The binder covers an exposed stretch of β-sheet on its target, acylphosphatase. One binder helix lies across the face of the sheet, a short binder strand pairs with its edge, and other side chains reach toward a neighbouring target helix.

Target sequence: MTEKRMRIIIEGRFQGMNFRYHTQQQAKKFGIGGFIRTLSDGRIEIDMQGTDEQIEQMLKWCQEEPHSSNIKTILYRYDEPTERYSDFKVR

Starting minibinder, 87 residues: QPEPSTIRVIVEILLKDGGVIFTPRRYLKPYLGDAYNEEEANERLRIRVSEAEMAEFRRLLAAGDYDALERLLRRAILRSAREARAQ

Structure prediction before any mutation:
């Protein structure tokens, strides 16, 4: 089983929502490692590592309602795997 | 009409990450125009730009020329969409 790494940048309206917490909980359910954080310009970054199936599950979840109505744009790319994450953290 | 802030985000990430990004087609609707199909809204499009295009994006960002940025970005997105159909 080959792990892959994906980095996601989300621009949107998440004020007053626990999006980062809910993302962490879903990542734990799917068994994917990495982190989510708010960037200094207000965008959200997710850096995650797991199987193709885990990554696709997270991408699908992030874009389902009601999250999708708060997203202005979502951009992602694959990156070289890094040292394996043991957990998924809110940073 | 795409928002200037969204144009900037897409261009900055293209420049930061070496010219390849993915996004679902629904977030590209303002750029795709008549090429947009709602049945494909959730399909991801791979957007790729050349080194020459990246150099031009850098120049246009420095000049603050968001009209030209949008035109160049639209051209790259439409090219990416055409290439995806040819596969």
């Amino acid at each position: 089983m080959t792990e892959k790494r994906m980095r996601i940048i989300i621009e949107g309206r998440f004020q007053g929502m626990n999006f980062r917490y809910h993302t962490q909980q879903q990542a734990k359910k799917f068994g994917i490692g990495g982190f989510i954080r708010t960037l200094s310009d207000g965008r959200i970054e997710i850096d995650m590592q797991g199987t193709d199936e885990q990554i696709e599950q997270m991408l699908k979840w992030c874009q389902e309602e009601p999250h999708s109505s708060n997203i202005k744009t979502i951009l992602y790319r694959y990156d070289e795997p890094t040292e394996r994450y043991s957990d998924f953290k809110v940073r | 009409q795409p928002e200037p802030s969204t144009i900037r985000v897409i261009v900055e990430i293209l420049l930061k990450d070496g010219g390849v990004i993915f996004t679902p087609r629904r977030y590209l609707k303002p750029y795709l125009g008549d090429a947009y199909n709602e049945e494909e809204a959730n399909e991801r499009l791979r957007i790729r730009v050349s080194e020459a295009e990246m150099a031009e994006f850098r120049r246009l960002l420095a000049a603050g020329d968001y009209d030209a940025l949008e035109r160049l970005l639209r051209r790259a997105i439409l090219r990416s969409a055409r290439e995806a159909r040819a596969q």

Every structure here is computed rather than measured, as is every gain, loss or lack of change in binding. Each variant is made from, and compared with, the best design so far, called the reference.

## Variant 1

I13→V + F22→Y + R26→P is predicted to impair binding severely. No reliable complex emerges, so explanations are tentative. Valine offers less surface to target I9 and L75, tyrosine adds a hydroxyl near target Y76 and Y78, and proline may distort the binder's second helix.

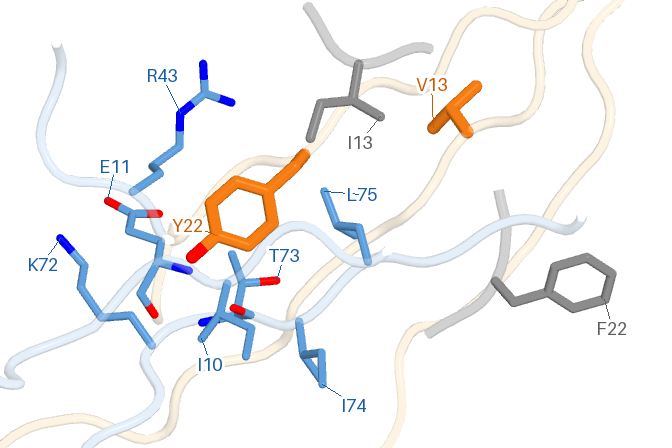
F22→Y and I13→V overlaid on the reference pose with target R43, T73 and L75; old side chains are gray, new ones orange and target residues blue. Here and below, any dashes link polar atoms that lie close in one sampled model; the description keeps to bonds found in a majority of the models.

## Variant 2

With V9→A + I10→T + Y27→F, predicted affinity is far lower, and the binder's placement is uncertain. In the reference, binder V9 rests against target R43, I10 against target L75, and Y27 along target residues 71–74. Trimming these side chains plausibly loosens the fit.

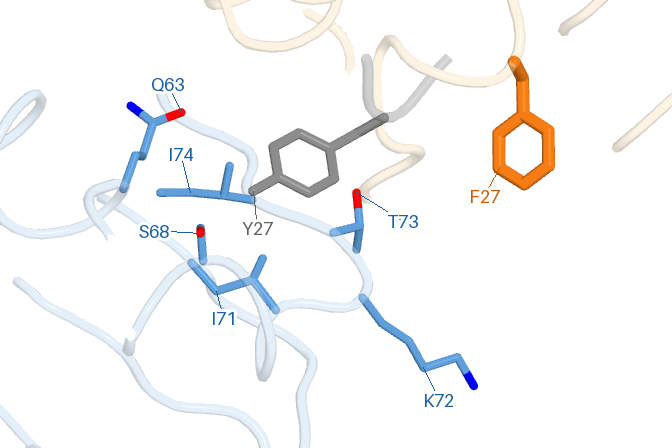
Y27→F overlaid on the reference pose, with target Q63 and residues 71–74.

## Variant 3

S5→D + V20→F + F22→W lowers predicted affinity sharply, leaving no dependable model. Aspartate may be repelled by target E11, while the larger rings may fit poorly around target Y76, R77 and Y78.

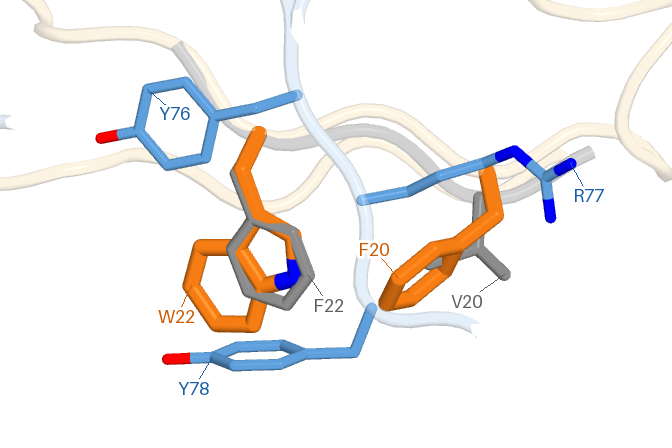
F22→W and V20→F overlaid on the reference pose, with target residues 76–78.

## Variant 4

Predicted affinity is also far lower for F22→I + T23→K + P24→V. These mutations rewrite the pairing strand, where binder F22 and T23 hydrogen-bond to the backbone of target Y76 and I74. The new contacts are unresolved, but lysine is unlikely to mimic threonine's short-reaching hydroxyl.

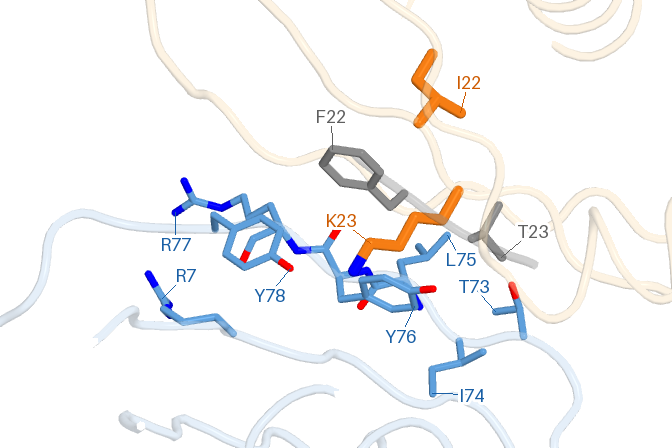
F22→I and T23→K overlaid on the reference pose, with target residues 73–78.

## Variant 5

P24→E alone is predicted to impair binding greatly, and no convincing complex results. Binder P24 sits against target I74, so glutamate probably sacrifices both a nonpolar contact and proline's restraint on the backbone.

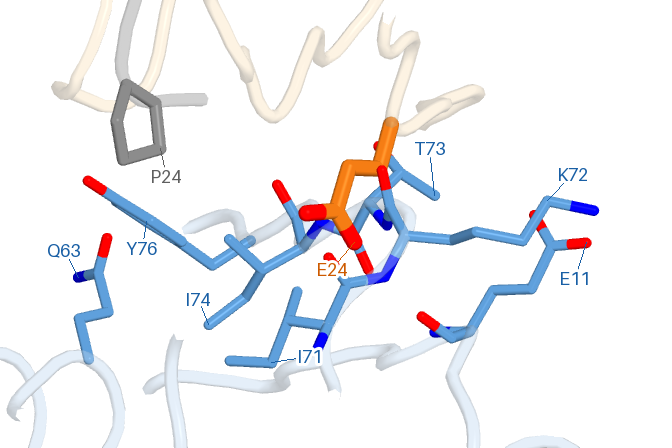
P24→E overlaid on the reference pose, with target I74 and Y76.

## Variant 6

For V20→W + F22→M + Y27→S, predicted affinity is much lower and the binding mode unclear. Losing the binder rings that cover target Y76, Y78 and residues 71–74 is a likely cause, although extra bulk near target R77 could contribute.

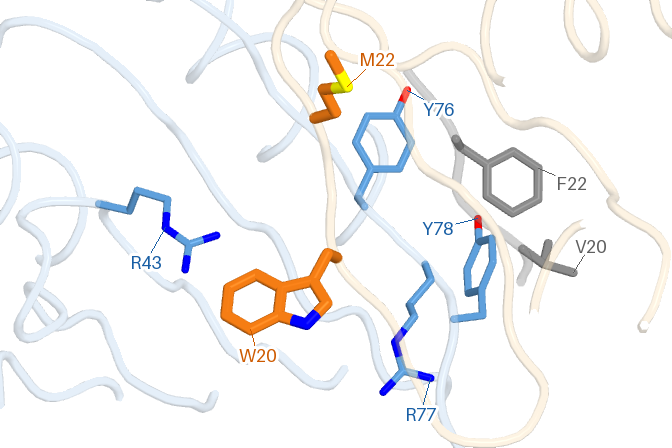
F22→M and V20→W overlaid on the reference pose, with target residues 76–78.

## Variant 7

I13→F is predicted to improve binding and becomes the reference. Phenylalanine keeps isoleucine's contacts with target I9 and L75 and extends to target Y76 and R77. Because the mutation stands alone, the gain belongs to it, probably through fuller coverage of this hydrophobic patch.

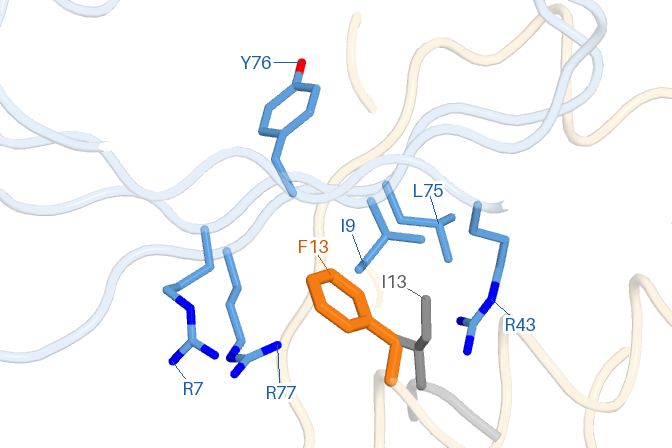
I13→F with target I9, L75, Y76 and R77.

## Variant 8

R44→E leaves predicted affinity essentially unchanged and is not kept. The salt bridge to target E56 disappears, but glutamate still touches and hydrogen-bonds to target Y76, and binder S5 gains a hydrogen bond to target E11. The bridge appears dispensable here, or its loss is offset.

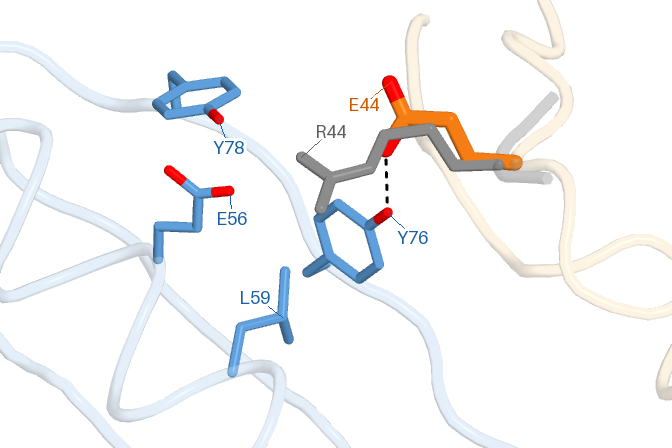
R44→E with target E56, Y76 and Y78.

## Variant 9

V9→F + F22→H + T23→V is predicted to impair binding strongly. Binder F9 spreads beyond target R43 onto I9, T73 and L75. However, binder H22 loses contact with target Y78, and V23 lacks the hydroxyl that bonded to the backbone of target I74. Losses along the strand may outweigh the added packing.

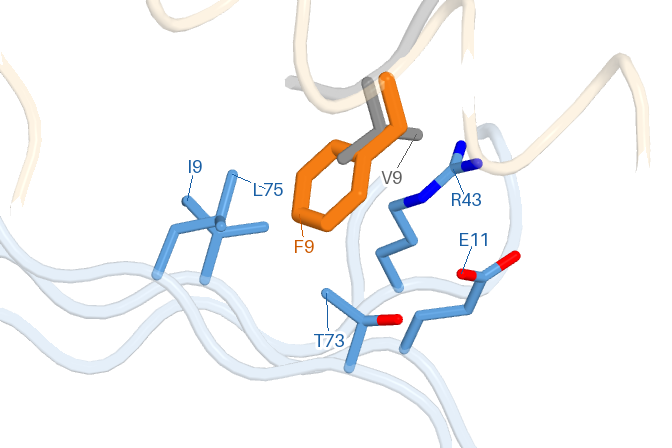
V9→F with target I9, R43, T73 and L75.

## Variant 10

Predicted affinity falls steeply with T6→K + K16→D + R44→Y. Binder D16 replaces a repulsion from target R7 with salt bridges to target R7 and R77, while binder K6 stays peripheral. Binder Y44 trades polar bonds with target E56 and Y76 for one with Q63. These contacts do not explain so large a drop.

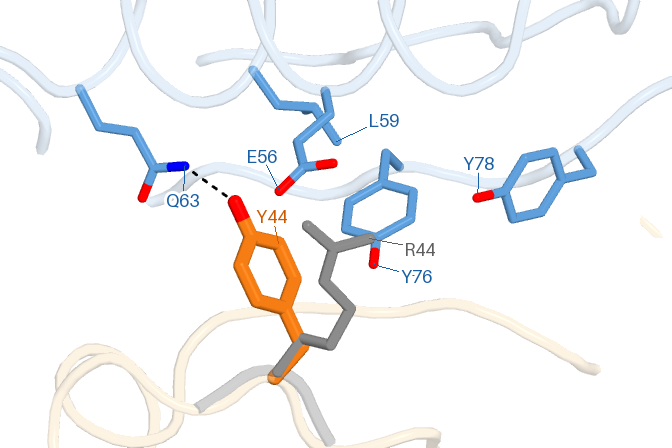
R44→Y with target E56, Q63 and Y76.

## Variant 11

Predicted affinity is higher with D17→Y + F22→L + Y27→W, and all three are carried forward. Binder Y17 removes a negative charge near target D79 and lies against target R7 and R77. Binder L22 preserves the strand pairing and packing. Binder W27 loses target T73 but gains a hydrogen bond to target Q63, for which its ring NH is a suitable donor. The credit cannot be divided.

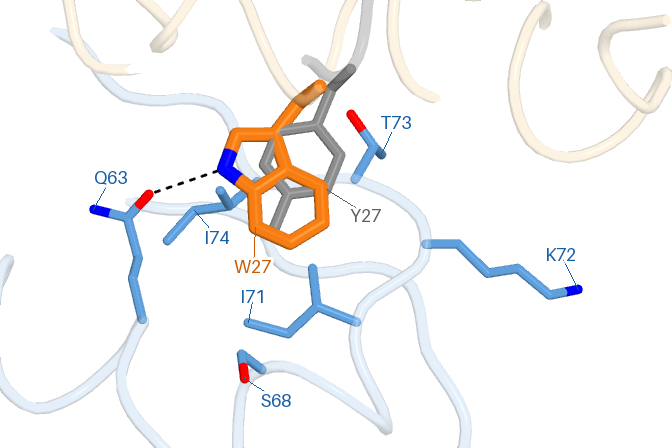
Y27→W with target Q63 and residues 71–74.

## Variant 12

T6→Y + L22→I + R44→I is predicted to impair binding severely, with no trustworthy complex. Tyrosine may be too large where binder T6 meets target E11 and T73. Isoleucine's branching may fit poorly at binder position 22, and at 44 it cannot reproduce arginine's polar bonds to target E56 and Y76.

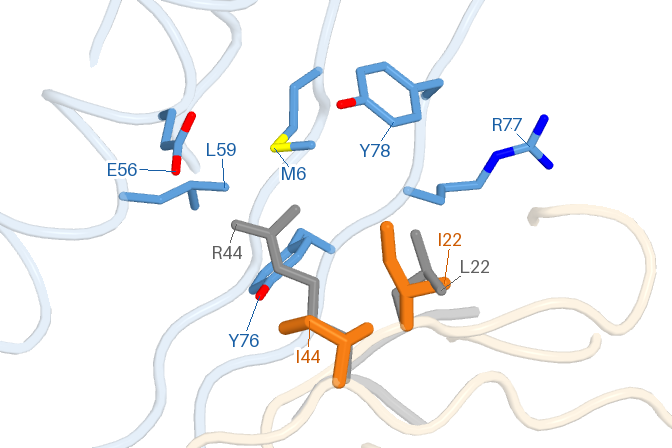
L22→I and R44→I with target E56, Y76 and Y78.

## Variant 13

T6→W + V20→E + W27→Y gives much lower predicted affinity. Binder positions 6 and 27 lose hydrogen bonds to target E11 and Q63, respectively, although binder R26 now bonds to Q63. Binder V9 also leaves target E11, while binder E20 only grazes target R77. Disruption around E11 may contribute.

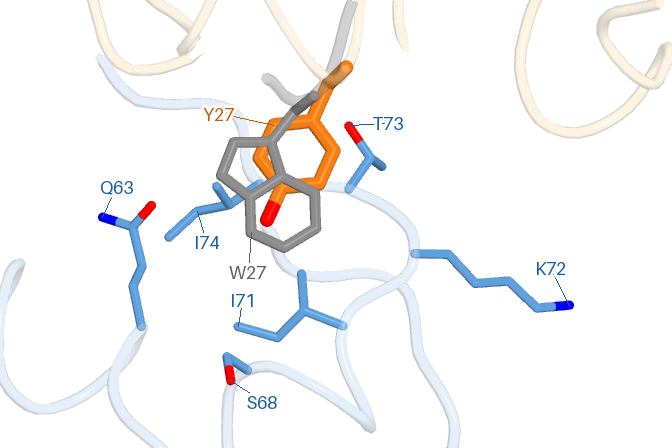
W27→Y with target Q63 and residues 71–74.

## Variant 14

With S5→N + E12→R + F13→P, predicted affinity is far lower and the binder cannot be placed reliably. Proline removes the ring covering target I9 and L75 and probably kinks the helix. Arginine puts a like charge where binder E12 paired with target R43, and asparagine may disturb the bond to target E11.

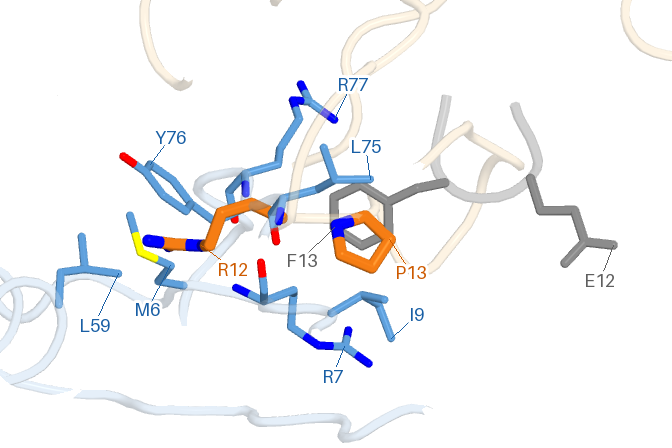
F13→P and E12→R overlaid on the reference pose, with target I9, L75 and Y76.

## Variant 15

K16→E + Y17→S + L22→F is predicted to improve binding, making this the reference. Binder E16 removes the like-charge pairing with target R7, binder S17 hydrogen-bonds to target R77, and binder F22 returns a ring to target Y76 and Y78. Elsewhere, binder R44 gains a hydrogen bond to target Y78, while binder E12 loses its bridge to target R43. Charge relief and aromatic packing may both help.

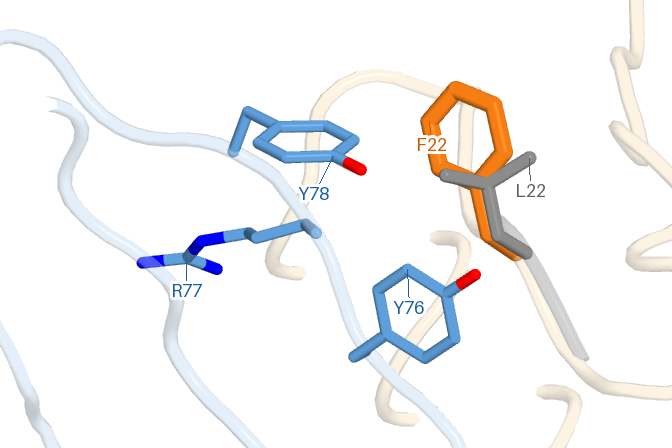
L22→F with target Y76, R77 and Y78.

## Variant 16

Predicted affinity is lower for S5→Q + I21→L + R44→M. Leucine maintains contact with target L75, but glutamine loses serine's hydrogen bond to target E11. Methionine still touches target Y76 without arginine's bonds to target E56, Y76 and Y78. The missing polar interactions are the likeliest cause.

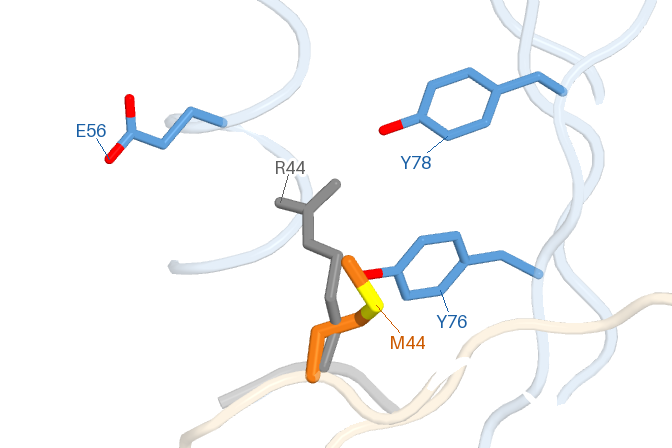
R44→M with target E56, Y76 and Y78.

## Variant 17

F22→L + R26→L + W27→K is predicted to impair binding greatly. Binder positions 26 and 27 disengage, and position 22 loses its backbone bond to target Y76 and its contact with Y78. Since leucine is tolerated there in variant 11, suspicion falls on the second helix, especially the lost tryptophan.

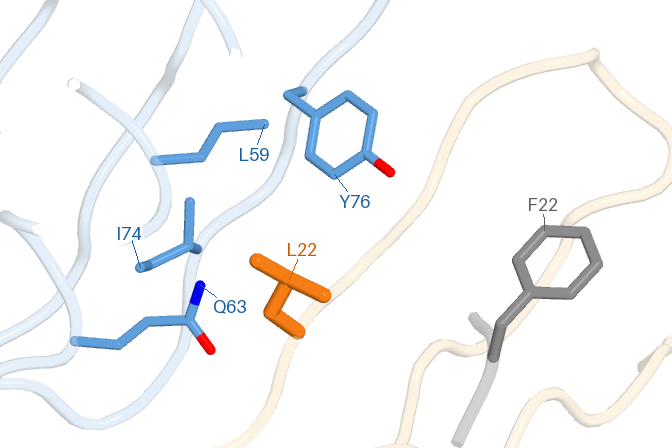
F22→L with target I74 and Y76, the reference binder overlaid on the new pose.

## Variant 18

E16→Y + F22→V + R44→H yields far lower predicted affinity. Binder Y16 gains contact with target R7, but binder V22 and H44 both lose target Y78. The bridge to target E56 and binder S17's hydrogen bond to target R77 also vanish. The shorter side chains may leave the sheet's edge poorly covered.

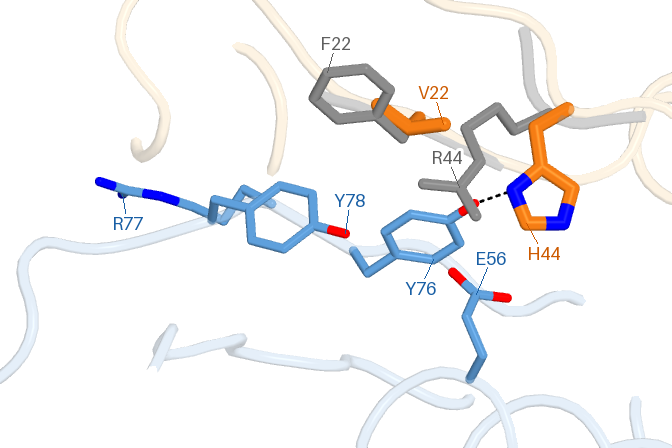
F22→V and R44→H with target E56, Y76 and Y78.

## What the target favors

The best design is variant 15, with far higher predicted affinity than the start. Its net mutations are I13→F + K16→E + D17→S + Y27→W.

Final sequence: QPEPSTIRVIVEFLLESGGVIFTPRRWLKPYLGDAYNEEEANERLRIRVSEAEMAEFRRLLAAGDYDALERLLRRAILRSAREARAQ

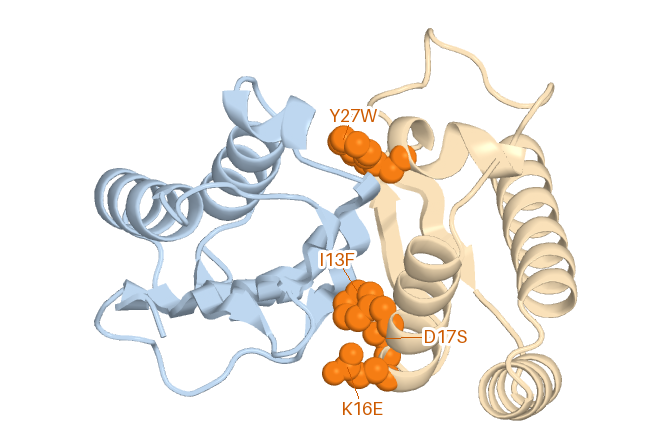
The final complex, with the target pale blue, the binder pale orange and side chains that differ from the start as orange spheres.

The predictions favor an aromatic core: binder F13 over target I9 and L75, binder F22 against target Y76 and Y78, and binder W27 along target residues 71–74. Only the gain from F13 is isolated, and leucine can serve at 22. The pairing strand favors proline at 24 and, less certainly, threonine at 23.

Around this core, the better designs offer small hydroxyl side chains at binder positions 5 and 6 to target E11, and the best has no positive charge at 16 beside target R7 and a neutral residue at 17. Binder position 44 accepts either arginine or glutamate, each hydrogen-bonding to target Y76. The predictions argue against glutamate at binder position 24 and, on evidence from combined mutations, against proline within the helices, β-branched residues at 22 and losing the ring at 27.